Variants of a nanobody designed against an AraC-type domain protein

The target was an AraC-type arabinose-binding/dimerisation domain-containing protein from the Patescibacteria group.

Target sequence: MKIDKTKHFDQDGFSGDFYVSNEDKKGFNALRVSVHGKHPRKKMIDTTRVYFVIDGEGTFTLNETKHNAKKNDLFVVEPGNEYEYEGTMNLFEFNVSPNNSFKAELL

Starting nanobody (VHH) sequence: EVQLVESGGGLVQPGGSLRLSCAASGFDDFFNAIIGWVRRAPGKGEELVARITIFSNATYYADSVKGRFTISADISKNTAYLQMNSLRVEDTAVYYCARHPGRRRRGREKPIWGQGTLVTVSS

The two are predicted to dock like this:
Amino acid sequence: MKIDKTKHFDQDGFSGDFYVSNEDKKGFNALRVSVHGKHPRKKMIDTTRVYFVIDGEGTFTLNETKHNAKKNDLFVVEPGNEYEYEGTMNLFEFNVSPNNSFKAELL
Amino acid sequence: EVQLVESGGGLVQPGGSLRLSCAASGFDDFFNAIIGWVRRAPGKGEELVARITIFSNATYYADSVKGRFTISADISKNTAYLQMNSLRVEDTAVYYCARHPGRRRRGREKPIWGQGTLVTVSS
């Protein structure tokens, strides 16, 4: 299946496109994110969140550990873990949520 | 014209539950909205109780309500909900639904408020 339509979001210094949205109820979503600034800290509740760095640079803080982020890096945040990031970069974001909740808590 | 209409308030005993609804109309982009619940009790200031970013389902809860309240949304109905469980007397307040501006737009866009719905928790 090739995805030809996207749903755009633009919020608070972050914008991008959902290729598969939460409303598609596939047990996952898939999106591209353009980052210009600091993403607020979140805790993953029942969703595994995967980030792949397409280009640019920044940092990801996973729980208490800060990592530099650059092209081709991949970060995984499993349920119960916290993260934040910042930079000027493009990310692919993939979330696995078998019950379609996609829950995350903004801290 | 964007409007937010709250419903679901009332009188309930301690330990009881209520579900508040916030129906949005006139939104041209509910998908990108940030919806919150703010409460105001007599003699106290305003407290942000819960907030949801619609497109991501990312939520925030005040410490005073964590584990007892759940915010959710139904995009197809342009409606947000606050499920309030294990209610306490100190939860008594007028509850307002609000559309929050994004952080980038905070100084350029005012929040949109509903008229409020009264929740009374007493024996």

The site lay mainly on target strands and their adjoining loops. On one side, binder Phe31, Asn32, Ile34, Phe55 and Arg103 met a target patch comprising Lys7, Phe9, Asp10, Gln11, Asp12 and Phe18. On the other, binder CDR2 residues 57 to 60 contacted target Lys42, Ser101, Ala104 and Leu106. The binder framework added a salt bridge from Lys66 to target Glu105 and packed Ile75 against target Glu23.

Residues are numbered sequentially along each chain, not by an antibody scheme. All structures and binding outcomes here came from computation, not experiment. Each mutant was built from and compared with the baseline, the best design up to that point.

(1) F55L was predicted to be harmful. In the baseline, this CDR2 phenylalanine rested against target Phe9, Gln11 and Phe18, whereas the mutant could not be placed on the target with confidence. Leucine is hydrophobic but lacks a flat ring, so the aromatic patch probably required a particular shape as well as a nonpolar partner. Binder Phe55 was retained.

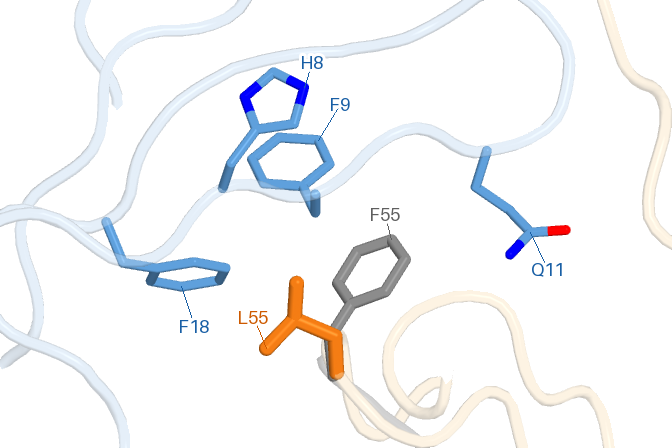
F55L is overlaid on the baseline pose, with the old side chain in gray, the new one in orange, and target His8, Phe9, Gln11 and Phe18 in blue. Dashes in these pictures mark polar contacts in a single prediction; the text counts only contacts that most of the models share.

(2) N32I+N57R was computed to be unfavorable and was dropped. Binder Asn32 in CDR1 had touched target Phe9 and hydrogen-bonded to the backbone of target Asp10, while binder Asn57 in CDR2 had bonded to the backbone of target Ser101. No reliable pose emerged for the mutant. Isoleucine has no side-chain polar group and arginine is much longer than asparagine, so either could have disrupted the fit.

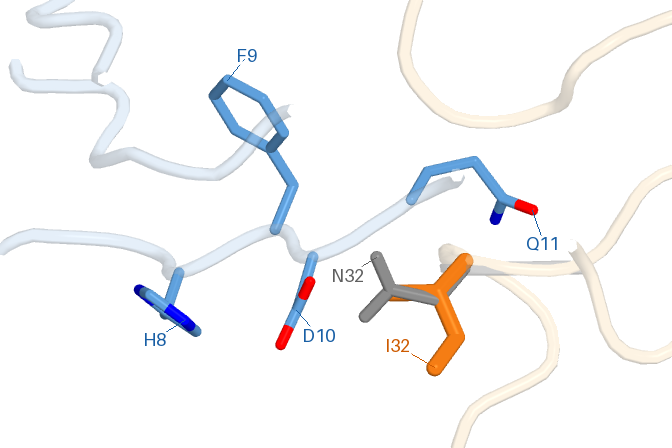
N32I is shown on the baseline pose beside target His8, Phe9, Asp10 and Gln11.

(3) F30Y+R106A was predicted to be harmless but brought no gain. Neither binder position, in CDR1 and CDR3 respectively, made a persistent target contact before or after mutation. That probably explained why adding a hydroxyl and removing a charge mattered so little. The baseline was unchanged.

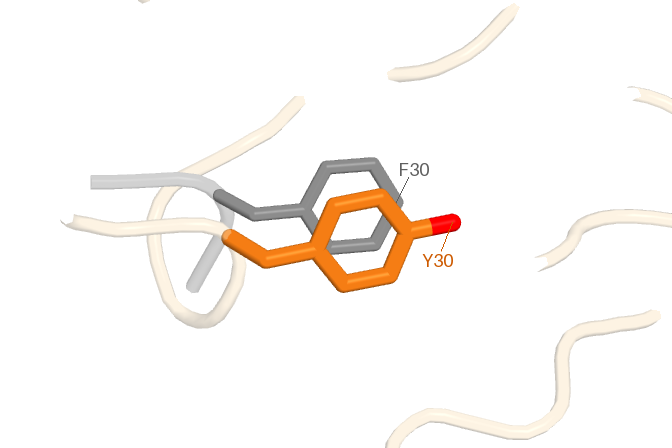
F30Y is shown with no target residue near enough to draw.

(4) For A58K, the computed effect was unfavorable. Binder Ala58 in CDR2 had lain against target Lys42, and the mutant's placement was uncertain. A long, positive side chain beside a target lysine plausibly caused crowding, charge repulsion or both. The alanine was kept.

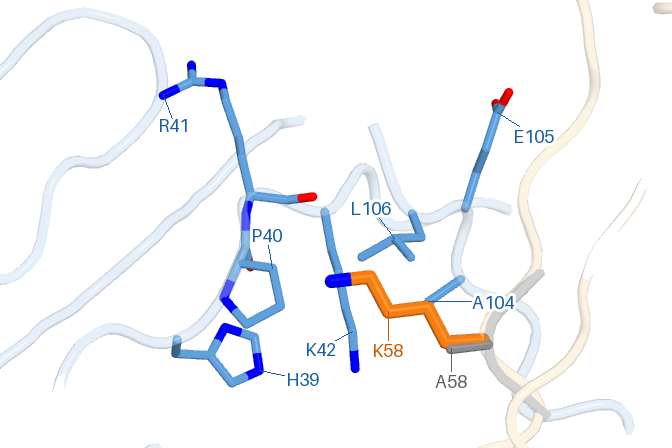
A58K is overlaid on the baseline pose near target His39 to Lys42 and Ala104 to Leu106.

(5) H100I+R106A was computed to be neutral and was not carried forward. Both binder positions lay in CDR3, and neither the old nor the new side chains consistently reached the target. As in mutant 3, changes outside the contact surface appeared to be tolerated.

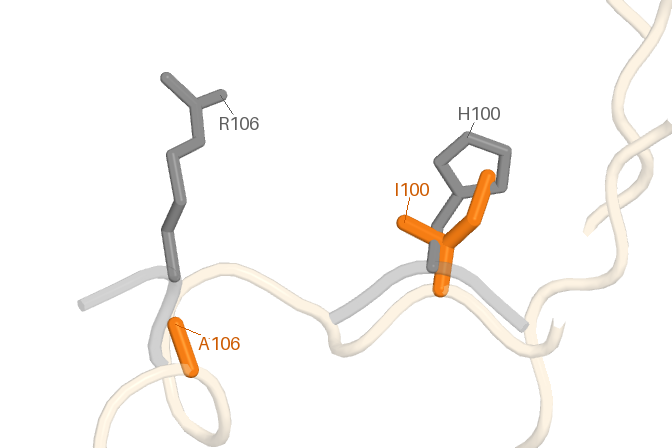
H100I+R106A is shown without target residues, none being close enough to draw.

(6) S56V was predicted to be harmful. Binder Ser56 in CDR2 had only grazed target Asn22, Lys42 and Phe102, yet the valine mutant gave no dependable pose. Such light contacts did not explain the loss by themselves, although a branched, nonpolar side chain may have suited these largely polar surroundings poorly. The mutation was discarded.

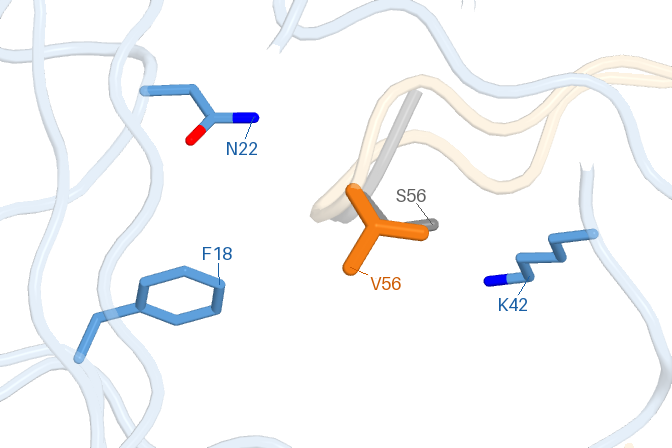
S56V is shown with target Phe18, Asn22 and Lys42.

(7) T53I was computed to be favorable. At this CDR2 position, threonine had made no lasting target contact, but isoleucine packed against target Leu106. Binder Ala58 also gained contact with that leucine. Exchanging a hydroxyl for more hydrocarbon probably gave the target's nonpolar side chain better cover. This mutant became the baseline.

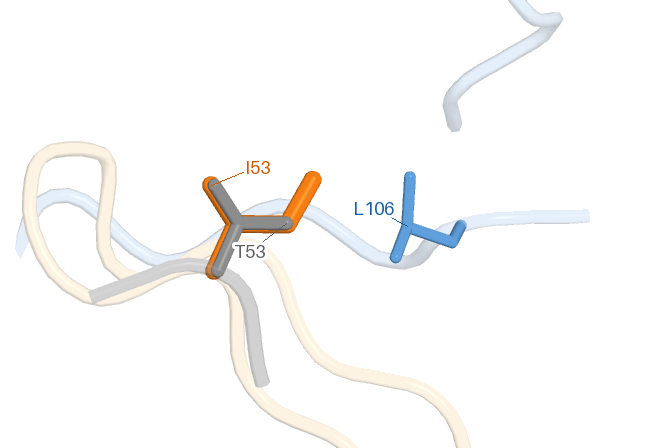
T53I is shown next to target Leu106.

(8) N57D+R103Y was predicted to be very harmful. Binder Asn57 had hydrogen-bonded to the backbone of target Ser101, and binder Arg103 in CDR3 had leaned on target Asp12. The mutant could not be positioned reliably. Aspartate lacks the hydrogen-bond donor of asparagine, and tyrosine removed a positive charge beside an acidic residue. Either could have contributed, and neither was kept.

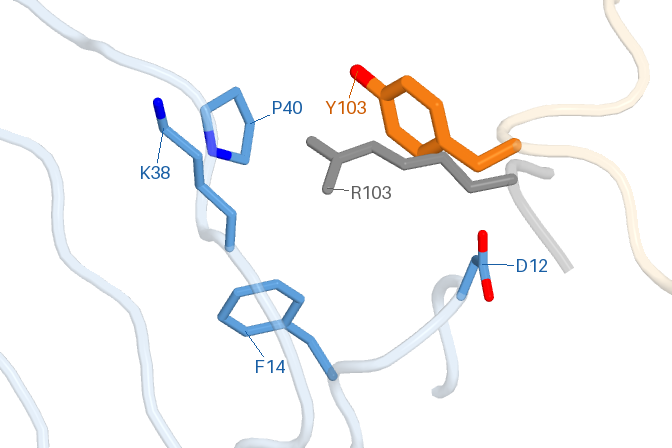
R103Y is overlaid on the baseline pose with target Asp12, Phe14, Lys38 and Pro40.

(9) The pair S56N+R103P was computed to be unfavorable, leaving the baseline in place. Binder Asn56 brushed target Asn22, Lys42 and Phe102 just as serine had, while binder Pro103 kept only a marginal contact with target Asp12. The lost packing and proline's restriction of the backbone pointed toward the CDR3 mutation, but its effect was not isolated.

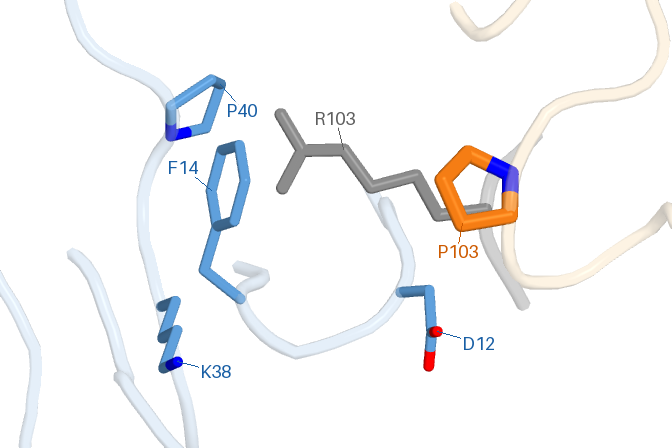
R103P is shown with target Asp12, Phe14, Lys38 and Pro40.

(10) N57W+A58Y was predicted to be harmful. Binder Trp57 exchanged the hydrogen bond to the target Ser101 backbone for packing against target Asn22, Ser101 and Phe102. Binder Tyr58 lay against target Lys42, Arg49 and Ala104 and hydrogen-bonded to target Arg49 and Tyr83. However, binder positions 53, 58 and 60 all lost their packing with target Leu106. The bulky rings may have shifted CDR2, gaining new contacts at the expense of more useful ones. Both mutations were dropped.

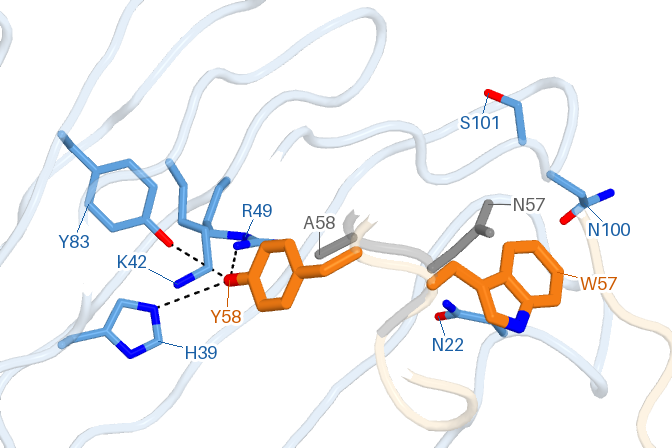
N57W+A58Y is shown among target residues including Asn22, Lys42, Arg49, Tyr83 and Ser101.

(11) H100R+G102S was predicted to be helpful, and both CDR3 mutations joined T53I in the baseline. Where glycine had made no stable contact, binder Ser102 hydrogen-bonded to target Gln11 and the backbone of target Asp10. Binder Arg103 now packed against the same residues. In exchange, binder Asn32 lost its backbone bond to target Gln11, and binder Ala58 and Tyr60 came away from target Leu106. Binder position 100 still had no steady contact, making G102S the likelier contributor, although it was not tested alone.

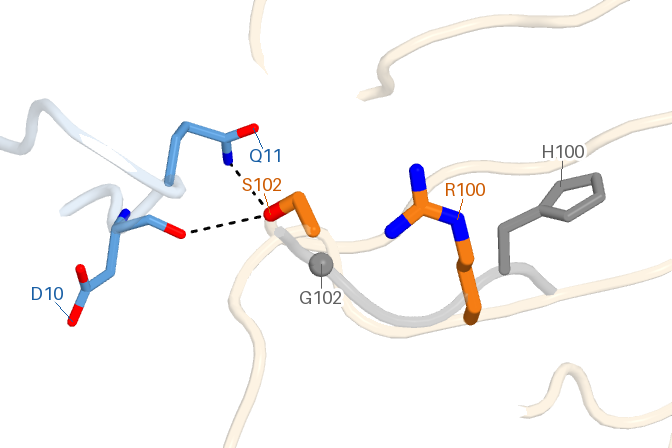
H100R+G102S is shown with target Asp10 and Gln11.

(12) F55T+R103L was computed to be strongly unfavorable and was rejected. In the baseline, binder Phe55 contacted target Phe9, Gln11, Phe14 and Phe18. Threonine still touched target Phe9 and Phe18 and hydrogen-bonded to Gln11, but did not reach Phe14. Binder Leu103 packed along target Asp10 to Asp12 without the salt bridge that arginine had formed with Asp10. Binder Ser102 and Arg104 also lost hydrogen bonds to target Asp10 and Asp12, respectively. Reduced aromatic packing and lost charge pairing were both plausible causes.

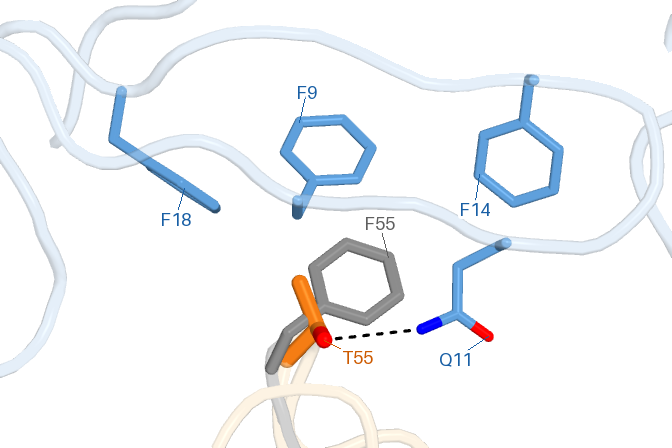
F55T is shown against target Phe9, Gln11, Phe14 and Phe18.

(13) F55Y+A58Q was predicted to be very harmful. No trustworthy pose was obtained, so the fate of the old contacts was unknown. Tyrosine may have forced a hydroxyl into the target's phenylalanine cluster, and glutamine may have been too large for the space that alanine had occupied beside target Lys42. The baseline stood.

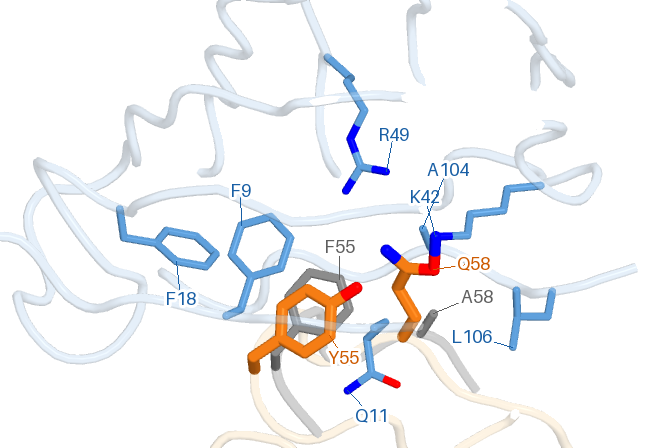
F55Y+A58Q is shown with target Phe9, Gln11, Phe18, Lys42, Arg49, Ala104 and Leu106.

(14) N32S was predicted to be harmless, ranking about level with the baseline. Binder Ser32 gave up packing with target Phe9 but kept the hydrogen bond to the target Asp10 backbone, and its own backbone bonded to target Gln11. Binder Ile34 regained contact with target Gln11, as did binder Ala58 and Tyr60 with target Leu106. Meanwhile, binder Ser102 lost its bond to target Asp10, and binder Arg103 its packing with target Gln11. Gains and losses apparently balanced, and the asparagine was retained.

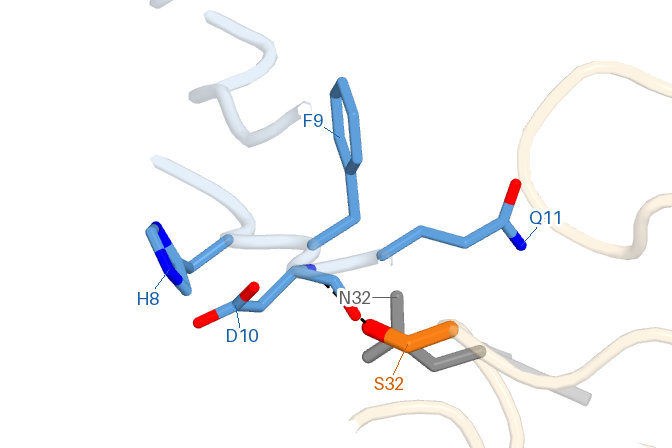
N32S is shown beside target His8, Phe9, Asp10 and Gln11.

(15) The computed effect of N57Q+S102H was unfavorable. Binder Gln57, one methylene longer than asparagine, lost the bond to the target Ser101 backbone and found no stable replacement. Binder His102 still bonded to the target Asp10 backbone but only packed against Gln11. Binder Arg103 moved from target Asp10 and Gln11 to Asp12, and binder Arg104 took over the salt bridge to Asp10. Either the lost CDR2 bond or the rearranged CDR3 could have been responsible, and neither mutation was adopted.

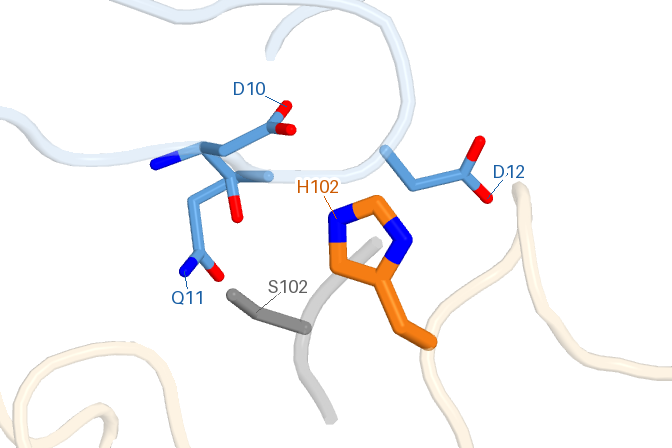
S102H is shown with target Asp10, Gln11 and Asp12, with the baseline binder overlaid on the mutant pose.

(16) S56D+S102A was computed to be strongly favorable and became the baseline. Binder Asp56 formed a salt bridge with target Lys42, which serine had only skimmed. Binder Ala102 gave up the serine's hydrogen bonds and packed against target Gln11. Binder Asn32 gained packing with target Asp10, while binder Arg104 lost its backbone bond to target Asp12. The new charge pair, unavailable to valine or asparagine at position 56, was a plausible source of the gain, but the two mutations were not separated.

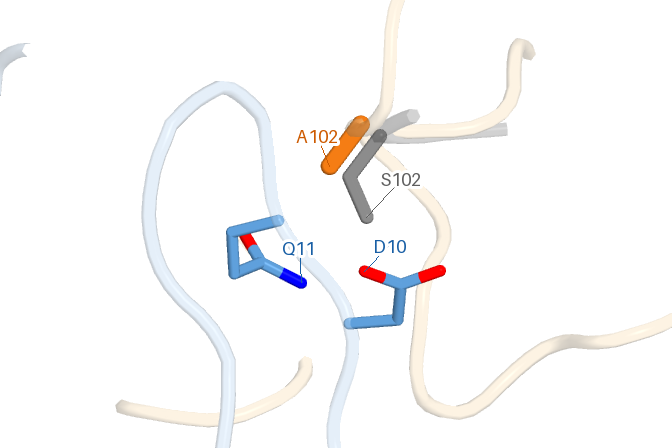
S102A is shown with target Asp10 and Gln11.

The best design overall carried T53I+S56D+H100R+G102A relative to the start. It was predicted to bind far better than the starting nanobody, and its interface was modelled with moderate confidence.

Final sequence: EVQLVESGGGLVQPGGSLRLSCAASGFDDFFNAIIGWVRRAPGKGEELVARIIIFDNATYYADSVKGRFTISADISKNTAYLQMNSLRVEDTAVYYCARRPARRRRGREKPIWGQGTLVTVSS

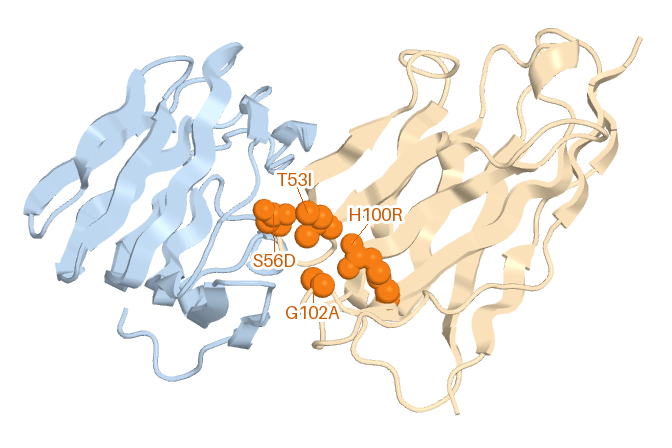
The final complex is shown with the target in pale blue, the binder in pale orange and side chains that differ from the start as orange spheres.

Taken together, the predictions favored phenylalanine at binder position 55 against target Phe9, Phe14 and Phe18, with binder Phe31 alongside. Elsewhere in CDR2, they favored a hydrophobic Ile53 against target Leu106, an acidic Asp56 and a small Ala58 beside target Lys42, and Asn57 bonded to the target Ser101 backbone. Binder Thr59 paired backbone to backbone with target Ala104 and Leu106, and the framework contacts of binder Lys66 and Ile75 persisted, though these positions and Phe31 were never varied. Facing target Asp10 to Asp12, the preferred binder had a small polar residue at 32, alanine or serine at 102 and a positive arginine at 103.

The predictions argued against smaller or hydroxyl-bearing replacements at binder position 55, valine at 56, larger residues at 58, and removal of Asn57 or Arg103. Only the preferences for Ile53 over threonine, Phe55 over leucine, Ser56 over valine and Ala58 over lysine, along with the tolerance of Ser32, rested on single mutations. The others were inferred from paired changes.